Nanobody mutants against a bacterial thioredoxin-like fold domain-containing protein

Target sequence: MAEVVKVFWKTDCPKCPAAKAAVADSQKAELFNLDDVDGLAEAAFYGVMSTPSIIVTNESGNEVISWRGEVPSRQEIEKWL

Starting nanobody (both chains are numbered sequentially, without an antibody scheme): QVQLQESGGGLVQPGGSLRLSCAASGSDISDSFIGWYRQAPGKQREPVAISINPQLFNYAEPVKGRFTISRDNAQNKVYLQMNSLKPEDTAVYYCWLSNGDLTDSSWGQGTQVTVSS

Modelled complex:
């Protein structure tokens, strides 16, 4: 079962570098830039209202776990990477 | 149940303007995410304008500066003002609305916009 770790970020986002770093080594990570309308459309689909947000989805695209407006510790997110 | 009905499409010459309207029923748009998508012949449906809140909104690059999304909460309507239209804007335009829940998105039936000289 392939999970995807969706990272929603934008420029002018002080915590976003830490969120990107938290998933930097994972092939499961997909980054969505909310400065682009395509990234914003993905954010809208998952109810993302702030950055950074990290949402883990299953292969059907449904949310399994999320951190919205915050960055998880490496220990919290590592099992999903 | 939420229903969305678009209007305002039509045939227009390059450089012209159109205003698309989307009437919503069954939900209050004041608390909703709103958007407009378009689908040209032979292409996938693509977002044109998305507004989650006043701080999280944007437009597709080809339409920036020409298109404006807005809402009228009193009439429960969403608008897309389309200026300086180009032939590449030709598409069926769909109104989109969501309350931020994964499965709670609604789509209109679409309105045709044709930009042709």
């Amino acid at each position: 079962m392939a999970e995807v770790v969706k990272v929603f970020w934008k420029t002018d986002c002080p915590k976003c570098p830490a969120a990107k770093a938290a998933v930097a080594d994972s092939q499961k990570a997909e980054l969505f830039n909310l400065d682009d309308v395509d990234g914003l459309a993905e954010a809208a689909f998952y109810g993302v209202m702030s950055t950074p947000s990290i949402i883990v989805t299953n292969e059907s695209g449904n949310e399994v776990i999320s951190w919205r407006g915050e960055v998880p510790s490496r220990q919290e997110i590592e099992k999903w990477l | 149940q939420v229903q969305l009905q678009e209007s305002g499409g039509g045939l227009v010459q390059p450089g012209g303007s159109l205003r698309l309207s989307c009437a919503a029923s069954g939900s209050d748009i004041s608390d909703s995410f709103i958007g407009w998508y378009r689908q040209a012949p032979g292409k996938q449906r693509e977002p044109v304008a998305i507004s989650i809140n006043p701080q999280l909104f944007n437009y597709a690059e080809p339409v920036k500066g020409r298109f404006t999304i807005s809402r009228d909460n009193a009439q429960n309507k969403v608008y897309l003002q389309m200026n300086s239209l180009k032939p590449e804007d030709t598409a069926v335009y769909y109104c989109w609305l969501s309350n931020g829940d994964l499965t709670d998105s609604s789509w209109g039936q679409g309105t045709q916009v044709t930009v042709s000289s």

All structures and binding outcomes here were predicted by computation, and none was measured.

Mutant 1. F33S/Y59S/G100I scored far above the starting design and became the best design so far. The starting nanobody had no reliable pose, whereas this one settled on the target. Ser33 in CDR1 lay against target Ala44, Ser59 in CDR2 grazed target Val37, and Ile100 in CDR3 packed against target Met49. Isoleucine offers a nonpolar side chain that glycine lacks, and the serines may have relieved crowding, but no single mutation could be credited.

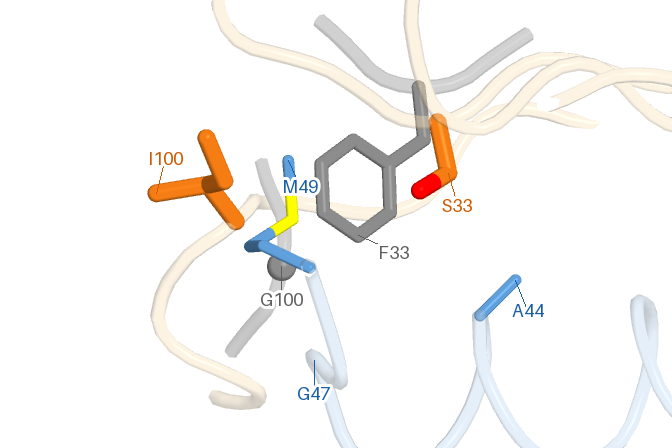
F33S and G100I near target Ala44, Gly47 and Met49, with old side chains in gray, new ones in orange and target residues in blue. Here and below, any dashes link polar atoms that lie close in one sampled model; the text goes by what most predictions agree on, which may be fewer bonds.

Mutant 2. S98R scored above mutant 1 and was carried forward. In CDR3, Ser98 had only brushed target Ala44. Arg98 packed against target Phe45 and hydrogen-bonded to its backbone. Arginine pairs a long aliphatic stem with a tip rich in hydrogen-bond donors, which probably let it do both jobs at the end of this target helix.

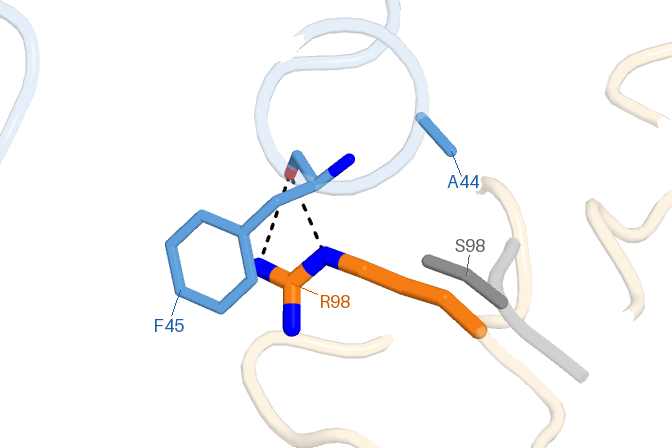
S98R beside target Ala44 and Phe45.

Mutant 3. With N58R, the design scored far below mutant 2. The binder's Asn58, in CDR2, had hydrogen-bonded to the backbone of target Asp35, and with arginine there no dependable pose was found. Although this target loop is acidic, a positive charge was no substitute, which suggested that the size and geometry of the short amide mattered more.

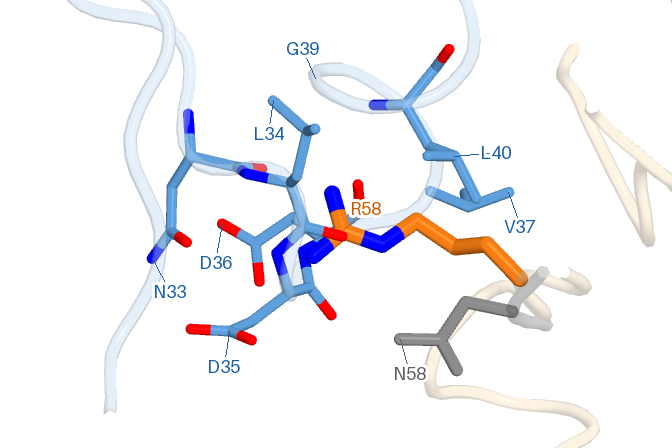
N58R, overlaid on the earlier design's pose, near target Leu34, Asp35, Asp36, Val37 and Leu40.

Mutant 4. L56Y/N58D/S59G/R98K scored below the best design so far, still mutant 2. The pose shifted. In CDR2, Leu56 had rested on target Leu34 and Leu40, but Tyr56 lay on target Met49, and neither Asp58 nor Gly59 kept a steady contact. Lys98 still packed against target Phe45, without the hydrogen bond.

Elsewhere, binder Asn53 gained packing on target Met49, while binder Ser33, Ile50 and Ile52 lost target Ala44, Val37 and Met49, respectively. Losing the hydrogen bonds at 58 and 98 was a plausible cost, though the shift obscured each mutation's share.

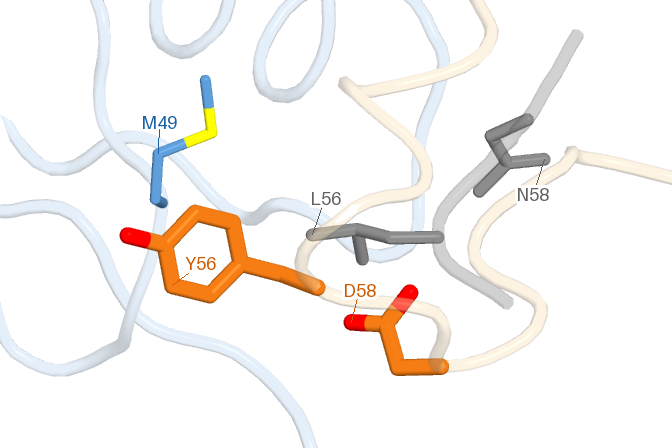
L56Y and N58D with target Met49, the old binder overlaid on the new pose.

Mutant 5. The combination S33N/I50L/I52V/S59G scored far below mutant 2. No convincing pose remained. In CDR2, Ile50 had covered target Val37, Leu40 and Ala41, and Ile52 had covered target Leu40, Ala43, Ala44 and Met49. Leucine branches differently and valine is shorter, so even these conservative swaps may have spoiled the fit to the helix. The changes to Ser33, on target Ala44, and Ser59, near target Val37, could also have contributed.

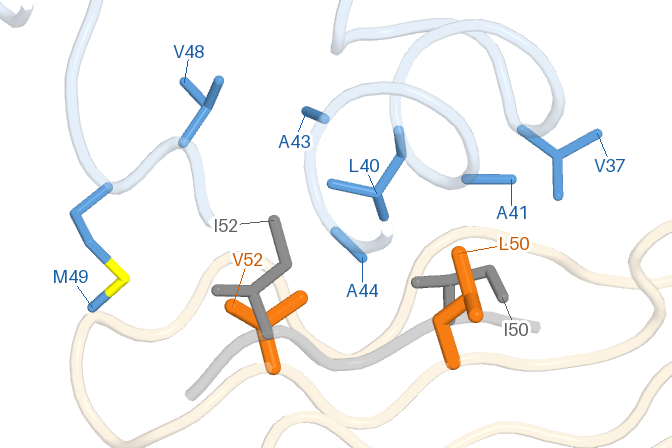
I50L and I52V among target Val37, Leu40, Ala41, Ala43, Ala44 and Met49.

Mutant 6. I52A/F57Y/W96Y/R98H also scored far below mutant 2. The model could not place this binder with confidence. Alanine removed most of the side chain that had spanned the target helix from position 52, tyrosine shrank the CDR3 ring that had sat on target Ala44, and histidine lacked the reach of Arg98 toward target Phe45. Binder Phe57 had only skimmed target Leu40. Lost nonpolar coverage was a likely cause, but no mutation was isolated.

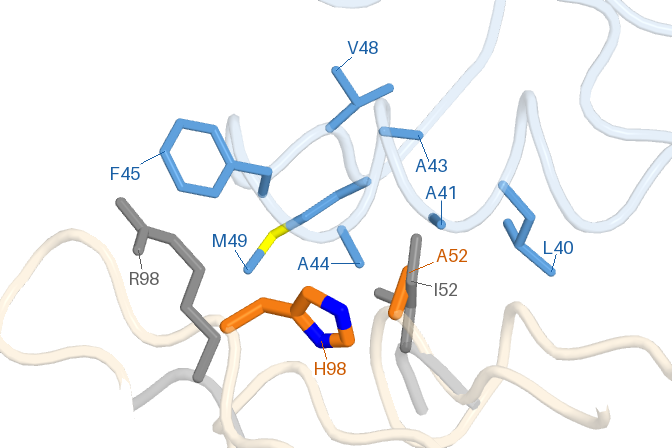
I52A and R98H near target Leu40, Ala43, Ala44, Phe45 and Met49.

Mutant 7. On its own, I50F scored below mutant 2. The new ring kept target Leu40 and Ala41 and reached Ala44, but gave up Val37. Binder Asn53 gained a hydrogen bond to the backbone of target Met49, and binder Trp96 gained packing on target Phe45. These additions brought no net benefit, perhaps because isoleucine fitted the Val37 end of the helix better than a flat ring did.

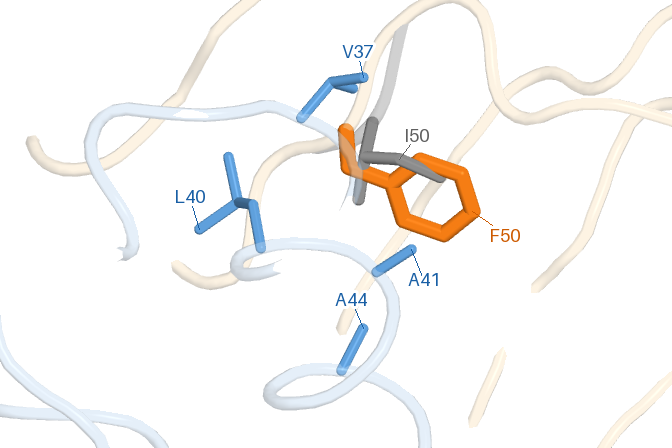
I50F facing target Val37, Leu40, Ala41 and Ala44.

Mutant 8. R98T gave a design that scored below mutant 2. Thr98 made only glancing contact with target Ala44, much as the original serine had, and both the packing and the hydrogen bond at target Phe45 disappeared. A small polar side chain was apparently too short to replace arginine.

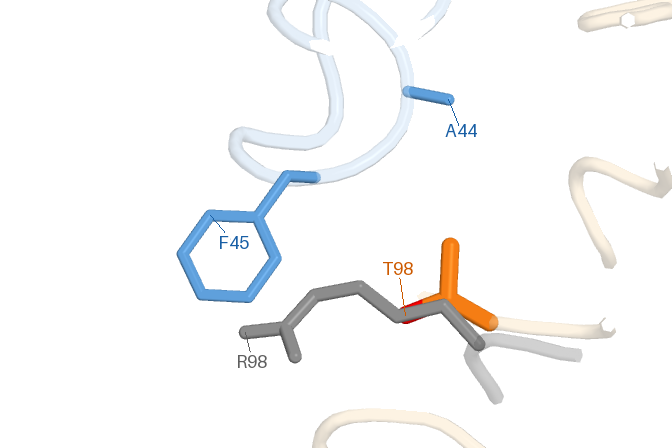
R98T beside target Ala44 and Phe45.

Mutant 9. S33Y/L56D/R98F/S105N scored far below the best design so far. It had no trustworthy pose. Asp56 put a charge where leucine had met target Leu34 and Leu40, and the Phe98 side chain could not hydrogen-bond to the backbone of target Phe45. Either could have been costly. The effects of Tyr33, replacing the serine on target Ala44, and Asn105, replacing a CDR3 serine at the edge of target Phe45, could not be separated from theirs.

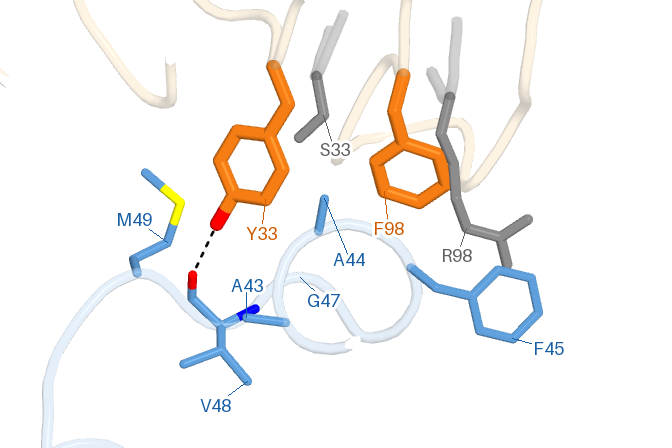
R98F and S33Y near target Ala44, Phe45, Gly47 and Met49.

Mutant 10. Against mutant 2, I52L/N53S/N58I/R98K scored far below. Its placement on the target was uncertain. Ile58 had no polar group for the backbone of target Asp35, and Lys98 had already failed to keep the bond to target Phe45 in mutant 4. Leu52 reshaped a central nonpolar contact, and Ser53 replaced a residue that had scarcely reached target Met49. Disturbing both polar anchors together may have been the larger problem.

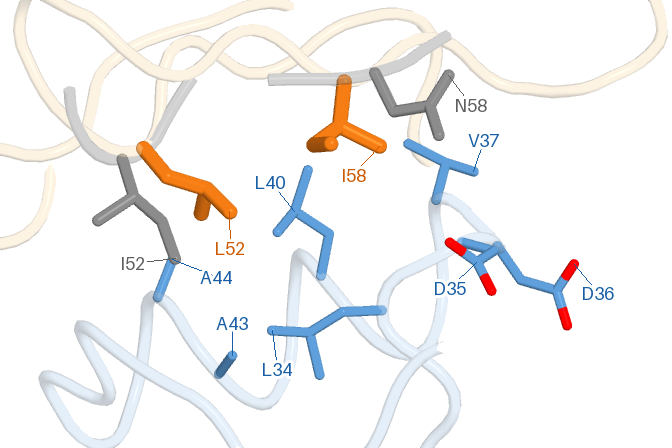
I52L and N58I, overlaid on the earlier design's pose, near target Asp35, Val37, Leu40, Ala43 and Ala44.

Mutant 11. I52R/L56A/N58I/R98M likewise scored far below mutant 2. Again no pose was credible. Arg52 brought a charge to the nonpolar patch around target Leu40 and Met49, and Ala56 shortened the side chain that had reached target Leu34. Neither Ile58 nor Met98 offered a side-chain hydrogen-bond donor. Any of these could have accounted for the result.

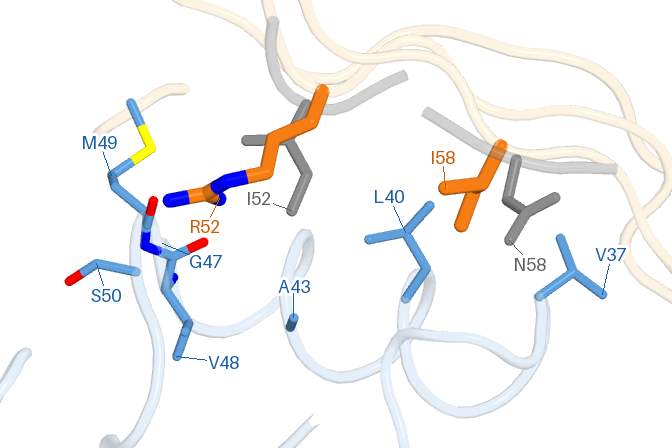
I52R and N58I, overlaid on the earlier design's pose, near target Val37, Leu40, Ala43 and Met49.

Mutant 12. The CDR2 mutations L56V/N58R/S59A scored far below mutant 2. The binder again lacked a well-defined pose. N58R alone had done the same in mutant 3, so this said little about shortening binder Leu56 beside target Leu34 and Leu40, or removing the Ser59 hydroxyl near target Val37.

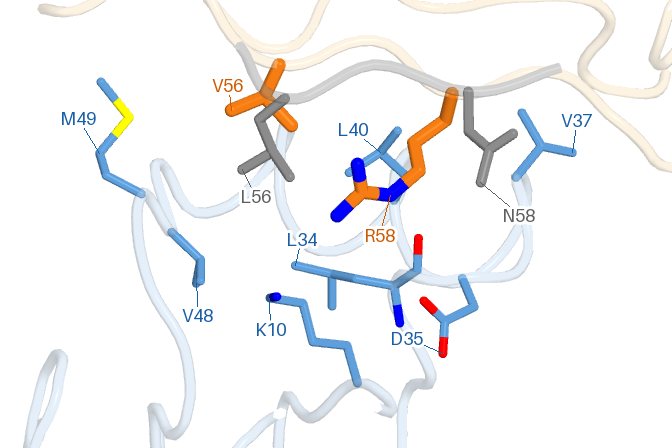
N58R and L56V, overlaid on the earlier design's pose, near target Leu34, Asp35, Val37, Leu40 and Met49.

Mutant 13. S33F/I52L/L56M/F57I scored above mutant 2 and replaced it as the best design so far. Phe33, a return to the starting residue, covered target Gly47 and Met49 as well as Ala44. Leu52 held target Leu40, Ala43 and Ala44 but released Met49. Met56 made only light contact with target Leu34, Leu40 and Met49, and Ile57 grazed target Leu40 as phenylalanine had.

The binder's unchanged Asn58 gained a hydrogen bond to the backbone of target Leu34 and packing on Leu40. The wider coverage at 33 and the better-seated Asn58 may both have helped, although the four mutations were not tested separately.

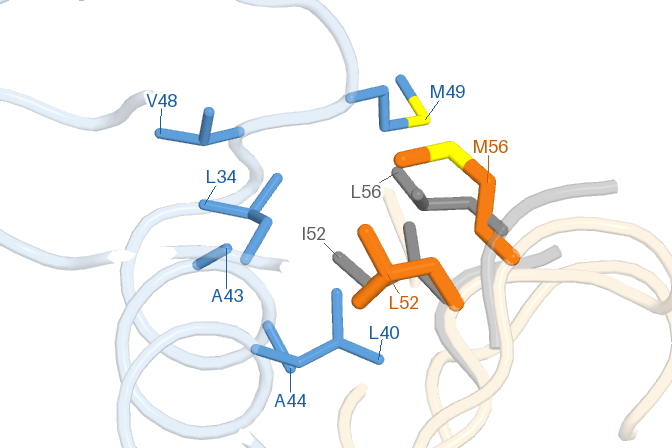
I52L and L56M near target Leu34, Leu40, Ala43, Ala44 and Met49.

Mutant 14. F33W/I50L/L102D scored far below mutant 13. No reliable pose survived. In CDR3, Leu102 had packed against target Tyr46 and Gly47, a contact poorly suited to a charged aspartate. Tryptophan may have been too large for the site over target Ala44, Gly47 and Met49. I50L, facing the target helix, had also been present when mutant 5 lost its pose, but was never tested alone.

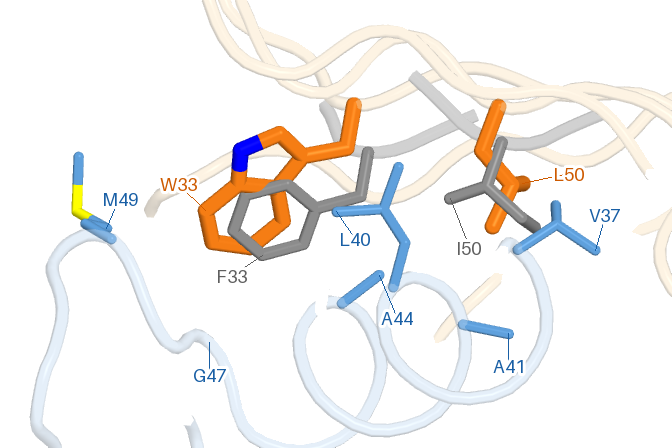
I50L and F33W near target Val37, Leu40, Ala41, Ala44, Gly47 and Met49.

Mutant 15. The single mutation R98V scored far below mutant 13. Val98 only brushed target Ala44 and Phe45, the backbone hydrogen bond was gone, and binder Leu52 lost target Ala43. Together with serine and threonine, valine suggested that short side chains, polar or not, could not engage Phe45 as arginine did.

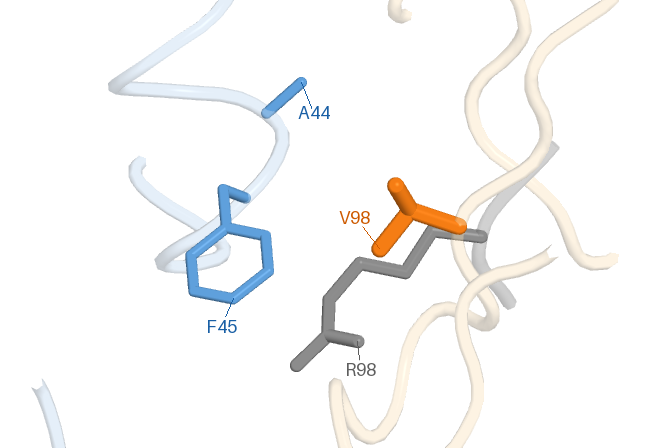
R98V beside target Ala44 and Phe45.

Mutant 16. L102Y scored below the best design so far, mutant 13. Whereas leucine had rested on target Tyr46 and Gly47, Tyr102 made no lasting contact with the target, and binder Leu52 again lost target Ala43. The longer, rigid side chain probably could not settle where the compact leucine had.

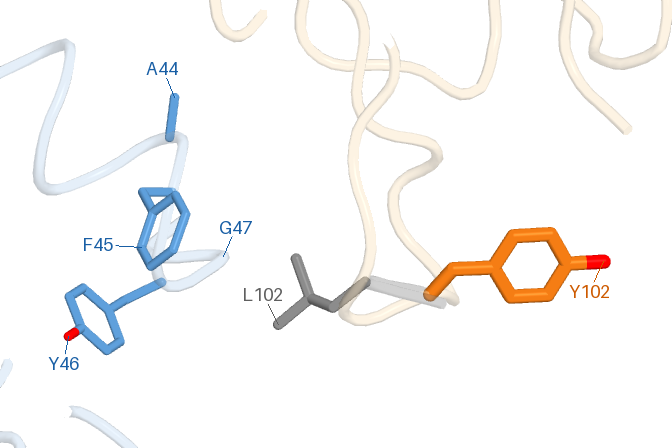
L102Y near target Ala44, Phe45, Tyr46 and Gly47.

Mutant 17. With I29V/I57T/N58I, the binder scored far below mutant 13. Position 29 in CDR1 had no steady target contact before or after, and Thr57 still only skimmed target Leu40. Ile58 packed against target Asp35, Asp36, Val37 and Leu40, but lost the hydrogen bonds to the Leu34 and Asp35 backbone.

Binder Ala60 and Trp96 gained target Val37 and Phe45, respectively, while binder Leu52, Arg98 and Leu102 lost packing on target Ala43, Phe45 and Tyr46. N58I was the likeliest cause, since it set a nonpolar group against a polar loop and left its backbone without those partners.

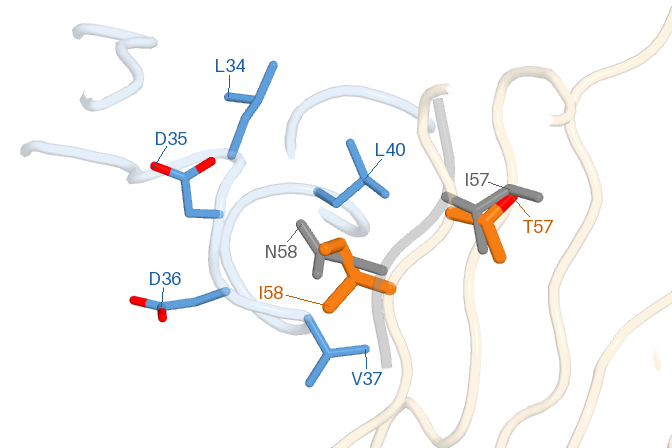
N58I and I57T near target Leu34, Asp35, Asp36, Val37 and Leu40.

Mutant 18. F33P/I50F/I57A scored below mutant 13. Pro33 kept target Ala44 and Met49 but not Gly47, and Ala57 remained marginal at target Leu40. As in mutant 7, Phe50 traded target Val37 for Ala44, and binder Trp96 picked up target Phe45. The binder's framework Pro47 lost target Asp38, and Asn58 lost its bond to target Leu34 and its packing on Leu40. The pattern suggested a poorer fit at the start of the helix.

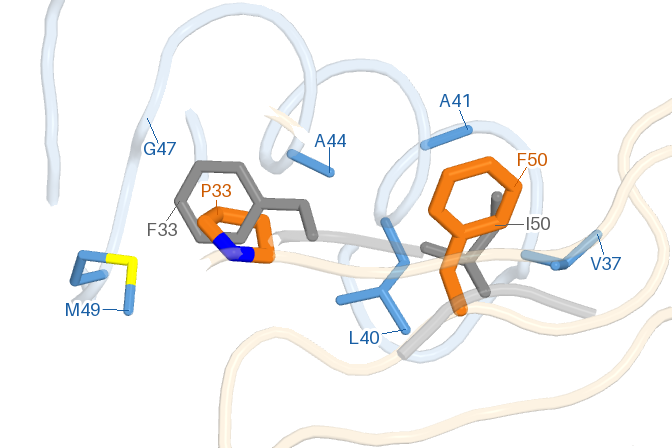
I50F and F33P near target Val37, Leu40, Ala41, Ala44, Gly47 and Met49.

Mutant 13 was the best design overall. It scored far above the start, had a confidently predicted interface, and carried I52L/L56M/F57I/Y59S/S98R/G100I.

Final sequence: QVQLQESGGGLVQPGGSLRLSCAASGSDISDSFIGWYRQAPGKQREPVAISLNPQMINSAEPVKGRFTISRDNAQNKVYLQMNSLKPEDTAVYYCWLRNIDLTDSSWGQGTQVTVSS

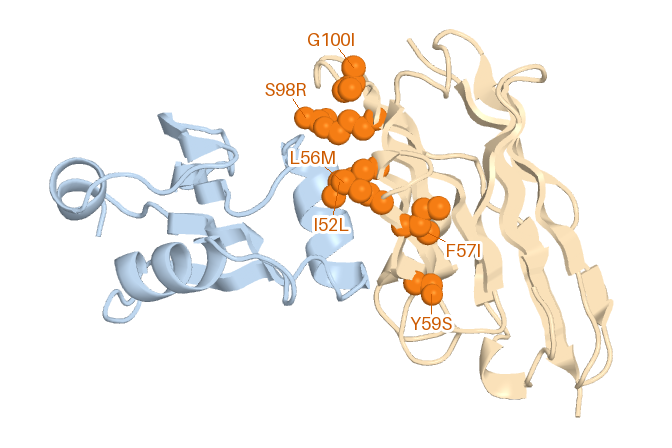
The final complex, with the target in pale blue, the binder in pale orange and side chains that differ from the start as orange spheres.

The predictions favored a close nonpolar fit along the target helix from Val37 to Tyr46. Binder Pro47 covered target Val37, Asp38 and Ala41, Ile50 covered Val37, Leu40 and Ala41, Leu52 covered Leu40, Ala43 and Ala44, and Trp96 rested on Ala44. Toward the following loop, binder Phe33 lay over target Ala44, Gly47 and Met49, and Leu102 met Tyr46 and Gly47. Medium-sized aliphatic side chains suited positions 50, 52 and 102, while 56, 57 and 59 were peripheral.

The predictions also favored a hydrogen-bonding anchor at each end of this patch: the short amide of binder Asn58 for the backbone of target Leu34 and Asp35, and the long side chain of binder Arg98 for target Phe45. Every replacement of either was in a design that scored lower. Single mutations argued against arginine at 58, short side chains at 98, phenylalanine at 50 and tyrosine at 102. Charges at 52, 56 or 102 also looked unfavorable, though they were seen only in combination with other mutations.